# Substitutions in a minibinder against a gamma-butyrobetaine hydroxylase-like domain

The binder covered a surface of gamma-butyrobetaine hydroxylase-like N-terminal domain-containing protein built mainly from strands, with nonpolar side chains flanked by charged ones and by the N-terminal loop.

Target sequence: MPIPAPDRTRPLRFDYDEPQRALLVEWADGTVHRIPFPVLRRACPCAVCAGEMGSPGRFAAGPELGAGEDDLADIGLVGAYGLNAVWGDGHSTGIYTFERLRELGERAGVA

Starting design, 64 residues: NPLLPYNVFTFFDPEKGITYILYVYEDEDGRDYYLLERYDSKGRARMIAEFDENGIVLQYIELL

Predicted complex (target, then binder):
């Protein structure tokens, strides 16, 4: 039997909130988060965006987002643990764990 | 390794272009449990369901 994720990090549904340009996440504990696309993009966990081993990531200096960088073009589930995002600039290498999405929604989500 | 499936079954619905993949795992107690994935016609996983050997749903996630 796999160990079930805690309700607070167990998503039930992902959707787009087009008016707010945000990722909608419904959690099993009843919480609903809306994570703005720019916030989600800046939080991309891939090595290029987040940095690694003493190298700063793409967004360490807080540059302006370029054309299509915060346009969320597609999403897909990765196993039972994460969400892949495809961006309008072609960037698609980030896999956000559900725990990371919960933290992001708590810190920077909008109502 | 209990995290590796010991069987994998694939079903394709040609009318809707949907692929279902069923992974069968054995847990630490020797019981089967299942992960079902549904892929859309673009190859993106749009739904998952985990369930135990009795068909009780343990986790269900969907993308719009």
């Amino acid at each position: 039997m796999p160990i079930p994720a805690p309700d607070r990090t167990r998503p039930l549904r992902f959707d787009y909130d087009e008016p707010q340009r945000a990722l909608l996440v419904e959690w099993a504990d009843g919480t609903v988060h809306r994570i703005p696309f720019p916030v989600l993009r800046r939080a991309c966990p891939c090595a290029v965006c987040a940095g690694e081993m003493g190298s700063p990531g793409r967004f360490a200096a807080g540059p302006e987002l370029g054309a299509g960088e915060d346009d969320l073009a597609d999403i897909g589930l990765v196993g039972a643990y994460g969400l892949n995002a495809v961006w309008g600039d072609g960037h698609s290498t980030g896999i956000y764990t559900f725990e990371r999405l919960r933290e992001l929604g708590e810190r920077a989500g909008v109502a | 390794n209990p995290l590796l499936p010991y069987n994998v079954f694939t079903f394709f619905d040609p009318e809707k272009g949907i692929t279902y993949i069923l992974y069968v795992y054995e847990d630490e107690d020797g019981r089967d449990y299942y992960l079902l994935e549904r892929y859309d016609s673009k190859g993106r996983a749009r739904m998952i369901a985990e369930f135990d050997e009795n068909g009780i749903v343990l986790q269900y996630i969907e993308l719009l």

All structures and outcomes here were predicted by computer, and none was measured in an experiment.

At the start, binder E62 and L64 made backbone hydrogen bonds along the target strand carrying L12 and F14. Binder I61 and L63 covered a nonpolar patch around target F14 and L77, while binder K42, R44 and R46 formed salt bridges with target D74. Each variant was compared with the working design, the best up to that point.

## Step 1: D27E/L58E/L63F

After D27E/L58E/L63F, the binder was predicted to bind more loosely. Its L63 had rested against target F14, I75, G76, L77 and L83, and its D27 had hydrogen-bonded to target M1. Phenylalanine may have crowded the patch, but the variant could not be placed reliably, leaving the cause open.

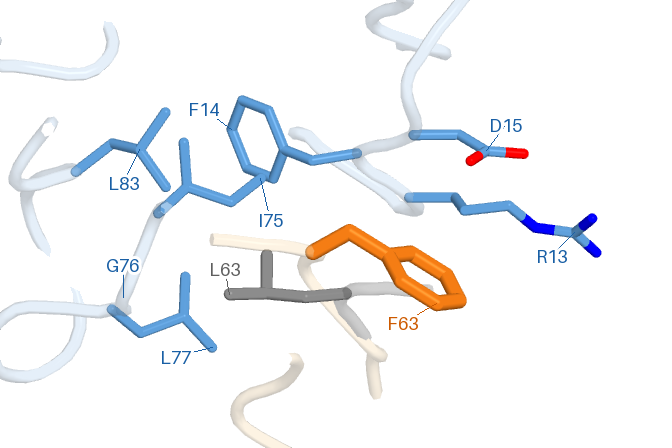
L63F, laid onto the earlier pose near target F14, I75 and L77, with the old side chain gray, the new one orange and target residues blue. Only one of the repeated predictions is pictured each time, with dashes for its possible hydrogen bonds; only those that persist from model to model count as bonds in the text.

## Step 2: A45V/M47L/Y60R

After A45V/M47L/Y60R, the predicted affinity was about the same, and the starting design stayed. Binder V45 kept alanine's backbone hydrogen bond and packing with target L77. Binder positions 47 and 60 only grazed the target before and after, which may explain their tolerance.

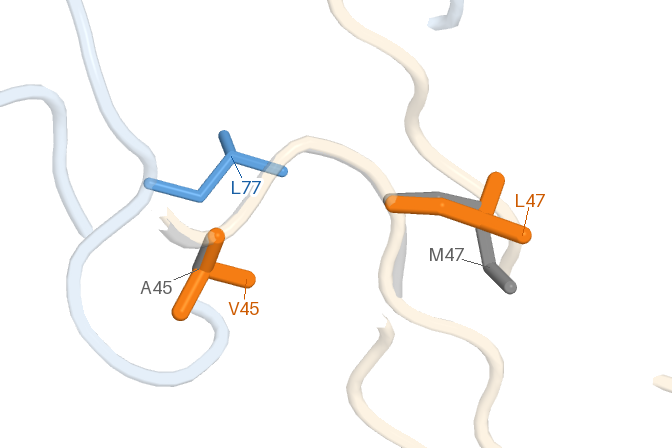
A45V and M47L beside target L77.

## Step 3: R46V/E62W

Set against the working design, R46V/E62W was far inferior in predicted binding. Binder R46 had formed a salt bridge with target D74, and binder E62 another with target R13. Neither replacement carried a charge, a plausible cost, although no dependable model of the complex emerged.

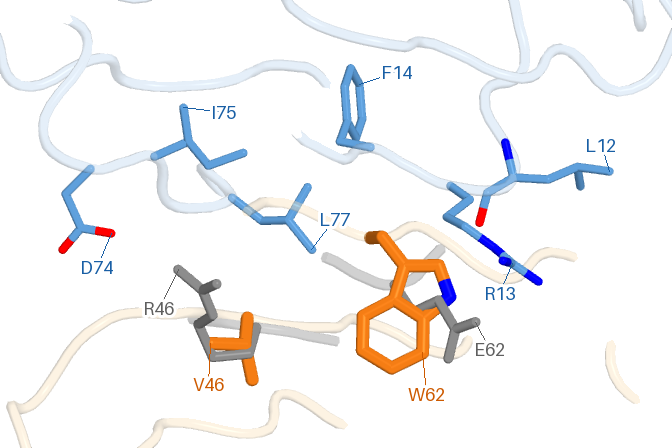
E62W and R46V, laid onto the earlier pose near target R13 and D74.

## Step 4: R44K

For R44K, the computed affinity held roughly steady, and the substitution was not kept. Lysine in this binder loop retained the hydrogen bond to target N84 but lost the salt bridge to D74, suggesting that this bridge was dispensable.

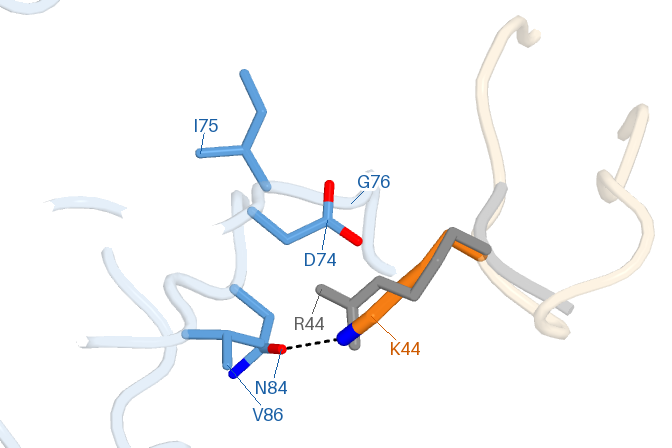
R44K beside target D74 and N84.

## Step 5: L63I

After L63I, the binder was predicted to bind tighter, and this became the working design. On binder strand 5, isoleucine still lay against target F14, I75, G76 and L77 but no longer reached L83, and binder D52 lost contact with target M1. These losses did not explain the gain. Isoleucine branches close to the backbone and generally favors strands, so it may have steadied this one.

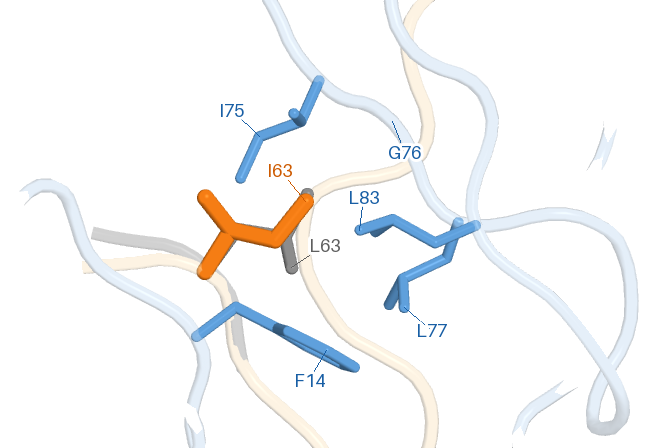
L63I among target F14, I75, L77 and L83.

## Step 6: R46T/Y60F/I63M

After R46T/Y60F/I63M, the predicted affinity was much lower. Threonine removed a charge that had paired with target D74, and flexible methionine replaced the isoleucine against target F14 and L77. Either could have hurt, but the variant's placement was too uncertain to show new contacts.

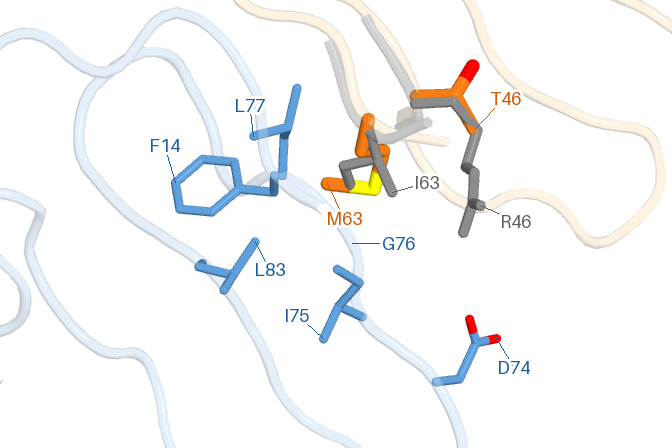
I63M and R46T near target F14, D74 and L77.

## Step 7: I61W

Compared with the working design, I61W showed far inferior modelled binding. Binder I61 had fitted against target P11, F14, L77 and F98. Tryptophan lost F14 and reached target A80, while binder I48 shifted from A80 to target G79. The large ring apparently suited this space poorly, despite new contacts near the target's N-terminus.

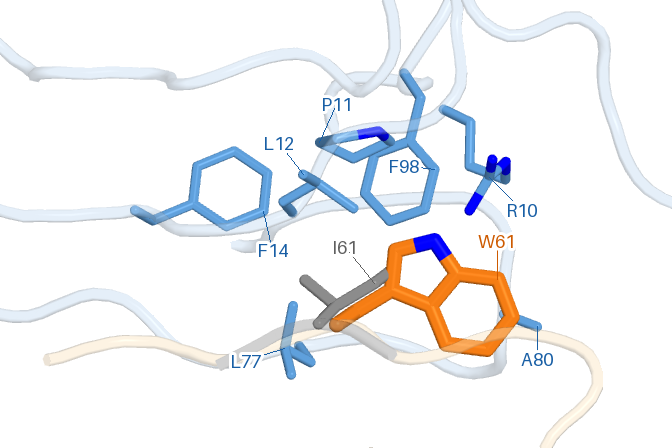
I61W among target P11, F14, L77, A80 and F98.

## Step 8: Y33M/I48H/I61S

For Y33M/I48H/I61S, the predicted affinity declined. Binder S61 traded isoleucine's nonpolar contacts for a hydrogen bond to the backbone of target P11. Binder H48 left target L77, bonding to the G79 backbone and touching A80 and F98, while binder M33 lacked tyrosine's contacts with target M1 and P2. The new hydrogen bonds seemingly did not repay the lost packing.

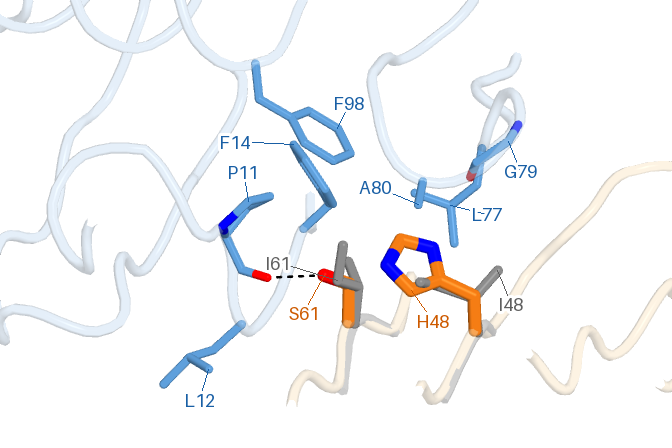
I61S and I48H near target P11, L77, G79 and F98.

## Step 9: L3Y/Y33F/A45L

After L3Y/Y33F/A45L, the binder was expected to bind much tighter, and all three substitutions were carried forward. Binder L3 had made no lasting contact, whereas Y3 lay against target M1 and P2 and hydrogen-bonded to the M1 backbone. Binder F33 kept tyrosine's contacts, and binder L45 offered a larger nonpolar side chain to target L77. The added surface may have outweighed contacts lost by binder I48 and Q59, but no substitution was tested alone.

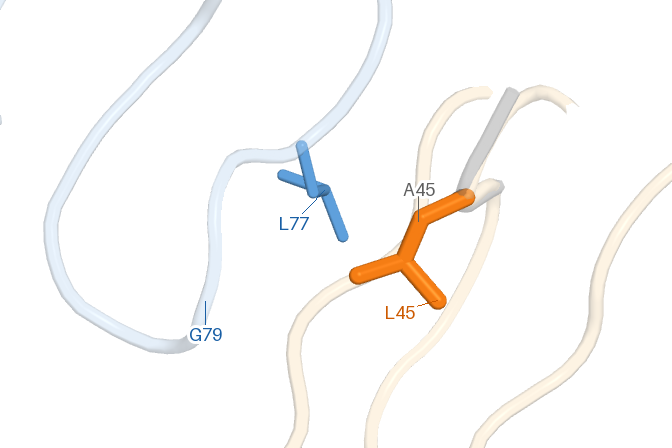
A45L beside target L77 and G79.

## Step 10: L45R

After L45R, the computed affinity was much lower. Arginine kept the backbone pairing with target L77 and added a hydrogen bond to the G79 backbone, but stopped packing against L77. Salt bridges gained elsewhere did not compensate, suggesting that nonpolar contact from this binder loop mattered.

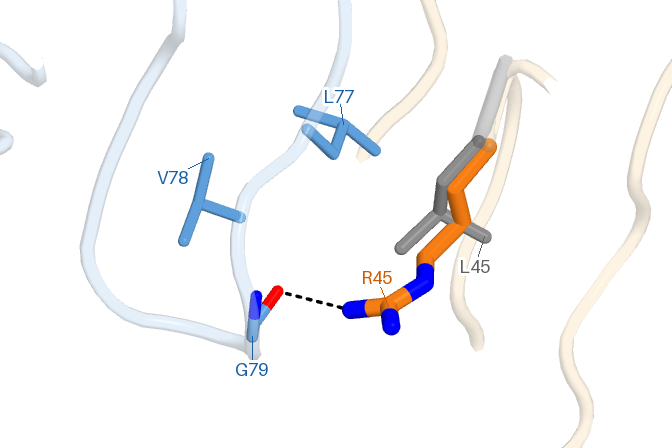
L45R beside target L77, V78 and G79.

## Step 11: Y3I/D27I/L45V

Against the working design, Y3I/D27I/L45V proved far inferior in predicted binding. Binder I3 lost tyrosine's hold on target M1 and P2, although binder I27 still touched M1. Binder V45 still met target L77, with a smaller side chain. Losing the tyrosine, shortening the leucine or removing the aspartate could each have contributed.

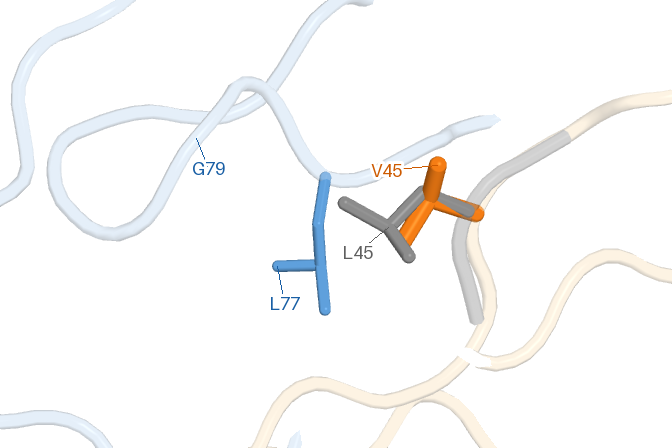
L45V beside target L77 and G79.

## Step 12: F33Y/R46K/Y60I

For F33Y/R46K/Y60I, the modelled affinity held about steady, so the working design stayed. Binder K46 kept the salt bridge to target D74 and bonded to the I75 backbone. Binder R44 also paired with D74, but binder D40 approached that like charge, and binder Y3 and E28 lost hydrogen bonds to target M1. Gains and losses may have cancelled.

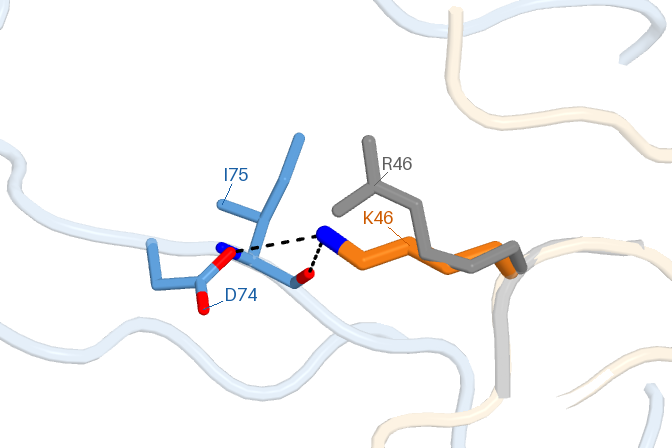
R46K beside target D74 and I75.

## Step 13: F33Q/R46M/L64R

After F33Q/R46M/L64R, the binder was predicted to bind far more loosely. Its uncharged M46 lost the salt bridge with target D74, and its Q33 no longer reached target P2. Binder R64 kept its backbone bond to target F14 but leaned on Y16 instead of R13 and D15. These changes could not be separated.

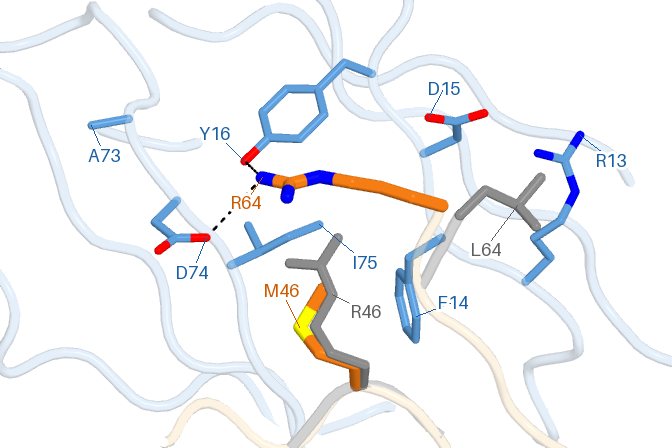
L64R and R46M near target D15, Y16 and D74.

## Step 14: I56K/E62R

After I56K/E62R, the predicted affinity was lower. Binder position 56 made no persistent target contact in either form. Binder R62 kept the backbone pairing with target L12 and F14 but brought a positive charge beside target R13, making repulsion a plausible cause.

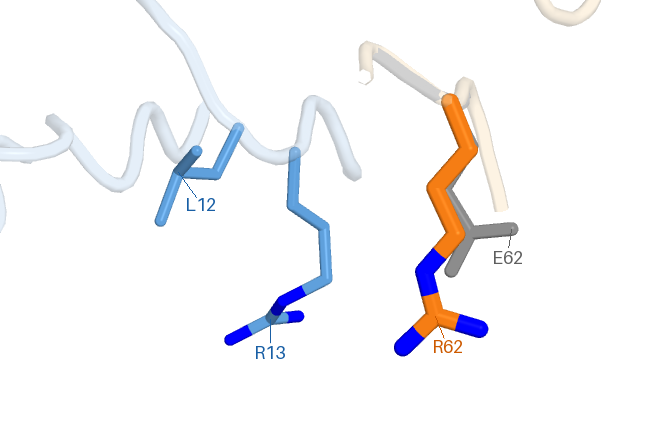
E62R beside target L12 and R13.

## Step 15: R46K/E50I

Set against the working design, R46K/E50I was superior in predicted binding and replaced it. Binder K46 again kept the bridge to target D74 and added a bond to the I75 backbone, while binder R44 regained D74 and binder I48 regained target L77. Binder position 50 only brushed target P2 in either form. Since R46K had brought no net gain with different partners in step 12, the credit went to the pair.

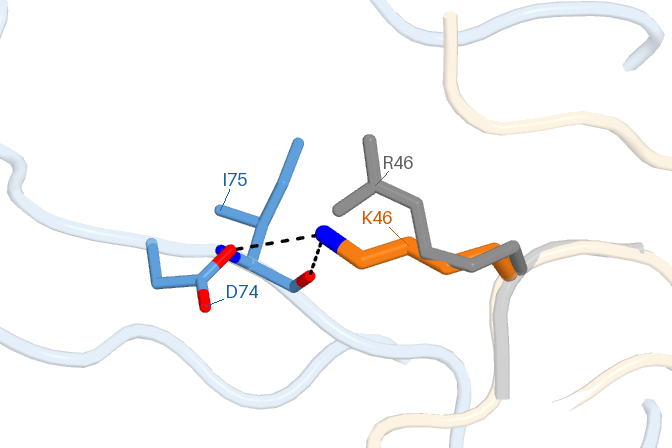
R46K with target D74 and I75.

## Step 16: D27Y/L45I/E62V

For D27Y/L45I/E62V, the computed affinity declined sharply. Binder D27 had hydrogen-bonded to target M1, binder L45 had covered target L77, and binder E62 had paired with the target backbone at L12 and F14. With no trustworthy placement of the variant, the contacts could not explain the decline.

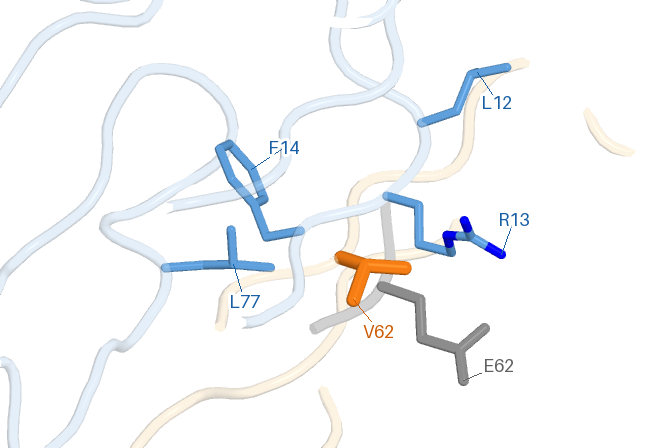
E62V, laid onto the earlier pose near target L12, R13 and F14.

## The final design: L3Y/Y33F/A45L/R46K/E50I/L63I

The design from step 15 ranked best overall, with a confidently modelled interface and far better predicted binding than the start.

Final sequence: NPYLPYNVFTFFDPEKGITYILYVYEDEDGRDFYLLERYDSKGRLKMIAIFDENGIVLQYIEIL

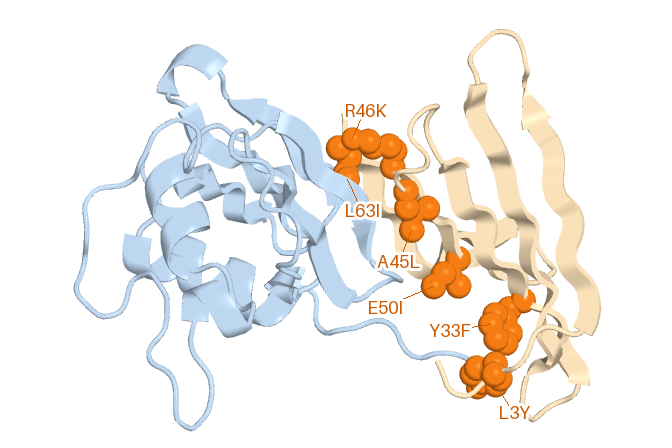
The final complex, with the target pale blue, the binder pale orange and side chains that differ from the start as orange spheres.

## What this target wants from a binder

The predictions favored branched nonpolar side chains over the patch around target F14 and L77: isoleucine at binder positions 61 and 63 and leucine at 45, supported by I48. Backbone hydrogen bonds from binder positions 45, 62 and 64 aligned this core with the target's strands. At the edges, the favored designs held lysine or arginine at binder position 46 facing target D74, and tyrosine at 3 with an aromatic ring at 33 facing target M1 and P2.

The predictions most clearly disfavored tryptophan at binder position 61 and arginine at 45, each tested alone. Less certainly, because substitutions came together, they argued against an uncharged residue at 46, a positive charge at 62, serine at 61, and losing the rings at 3 or 33.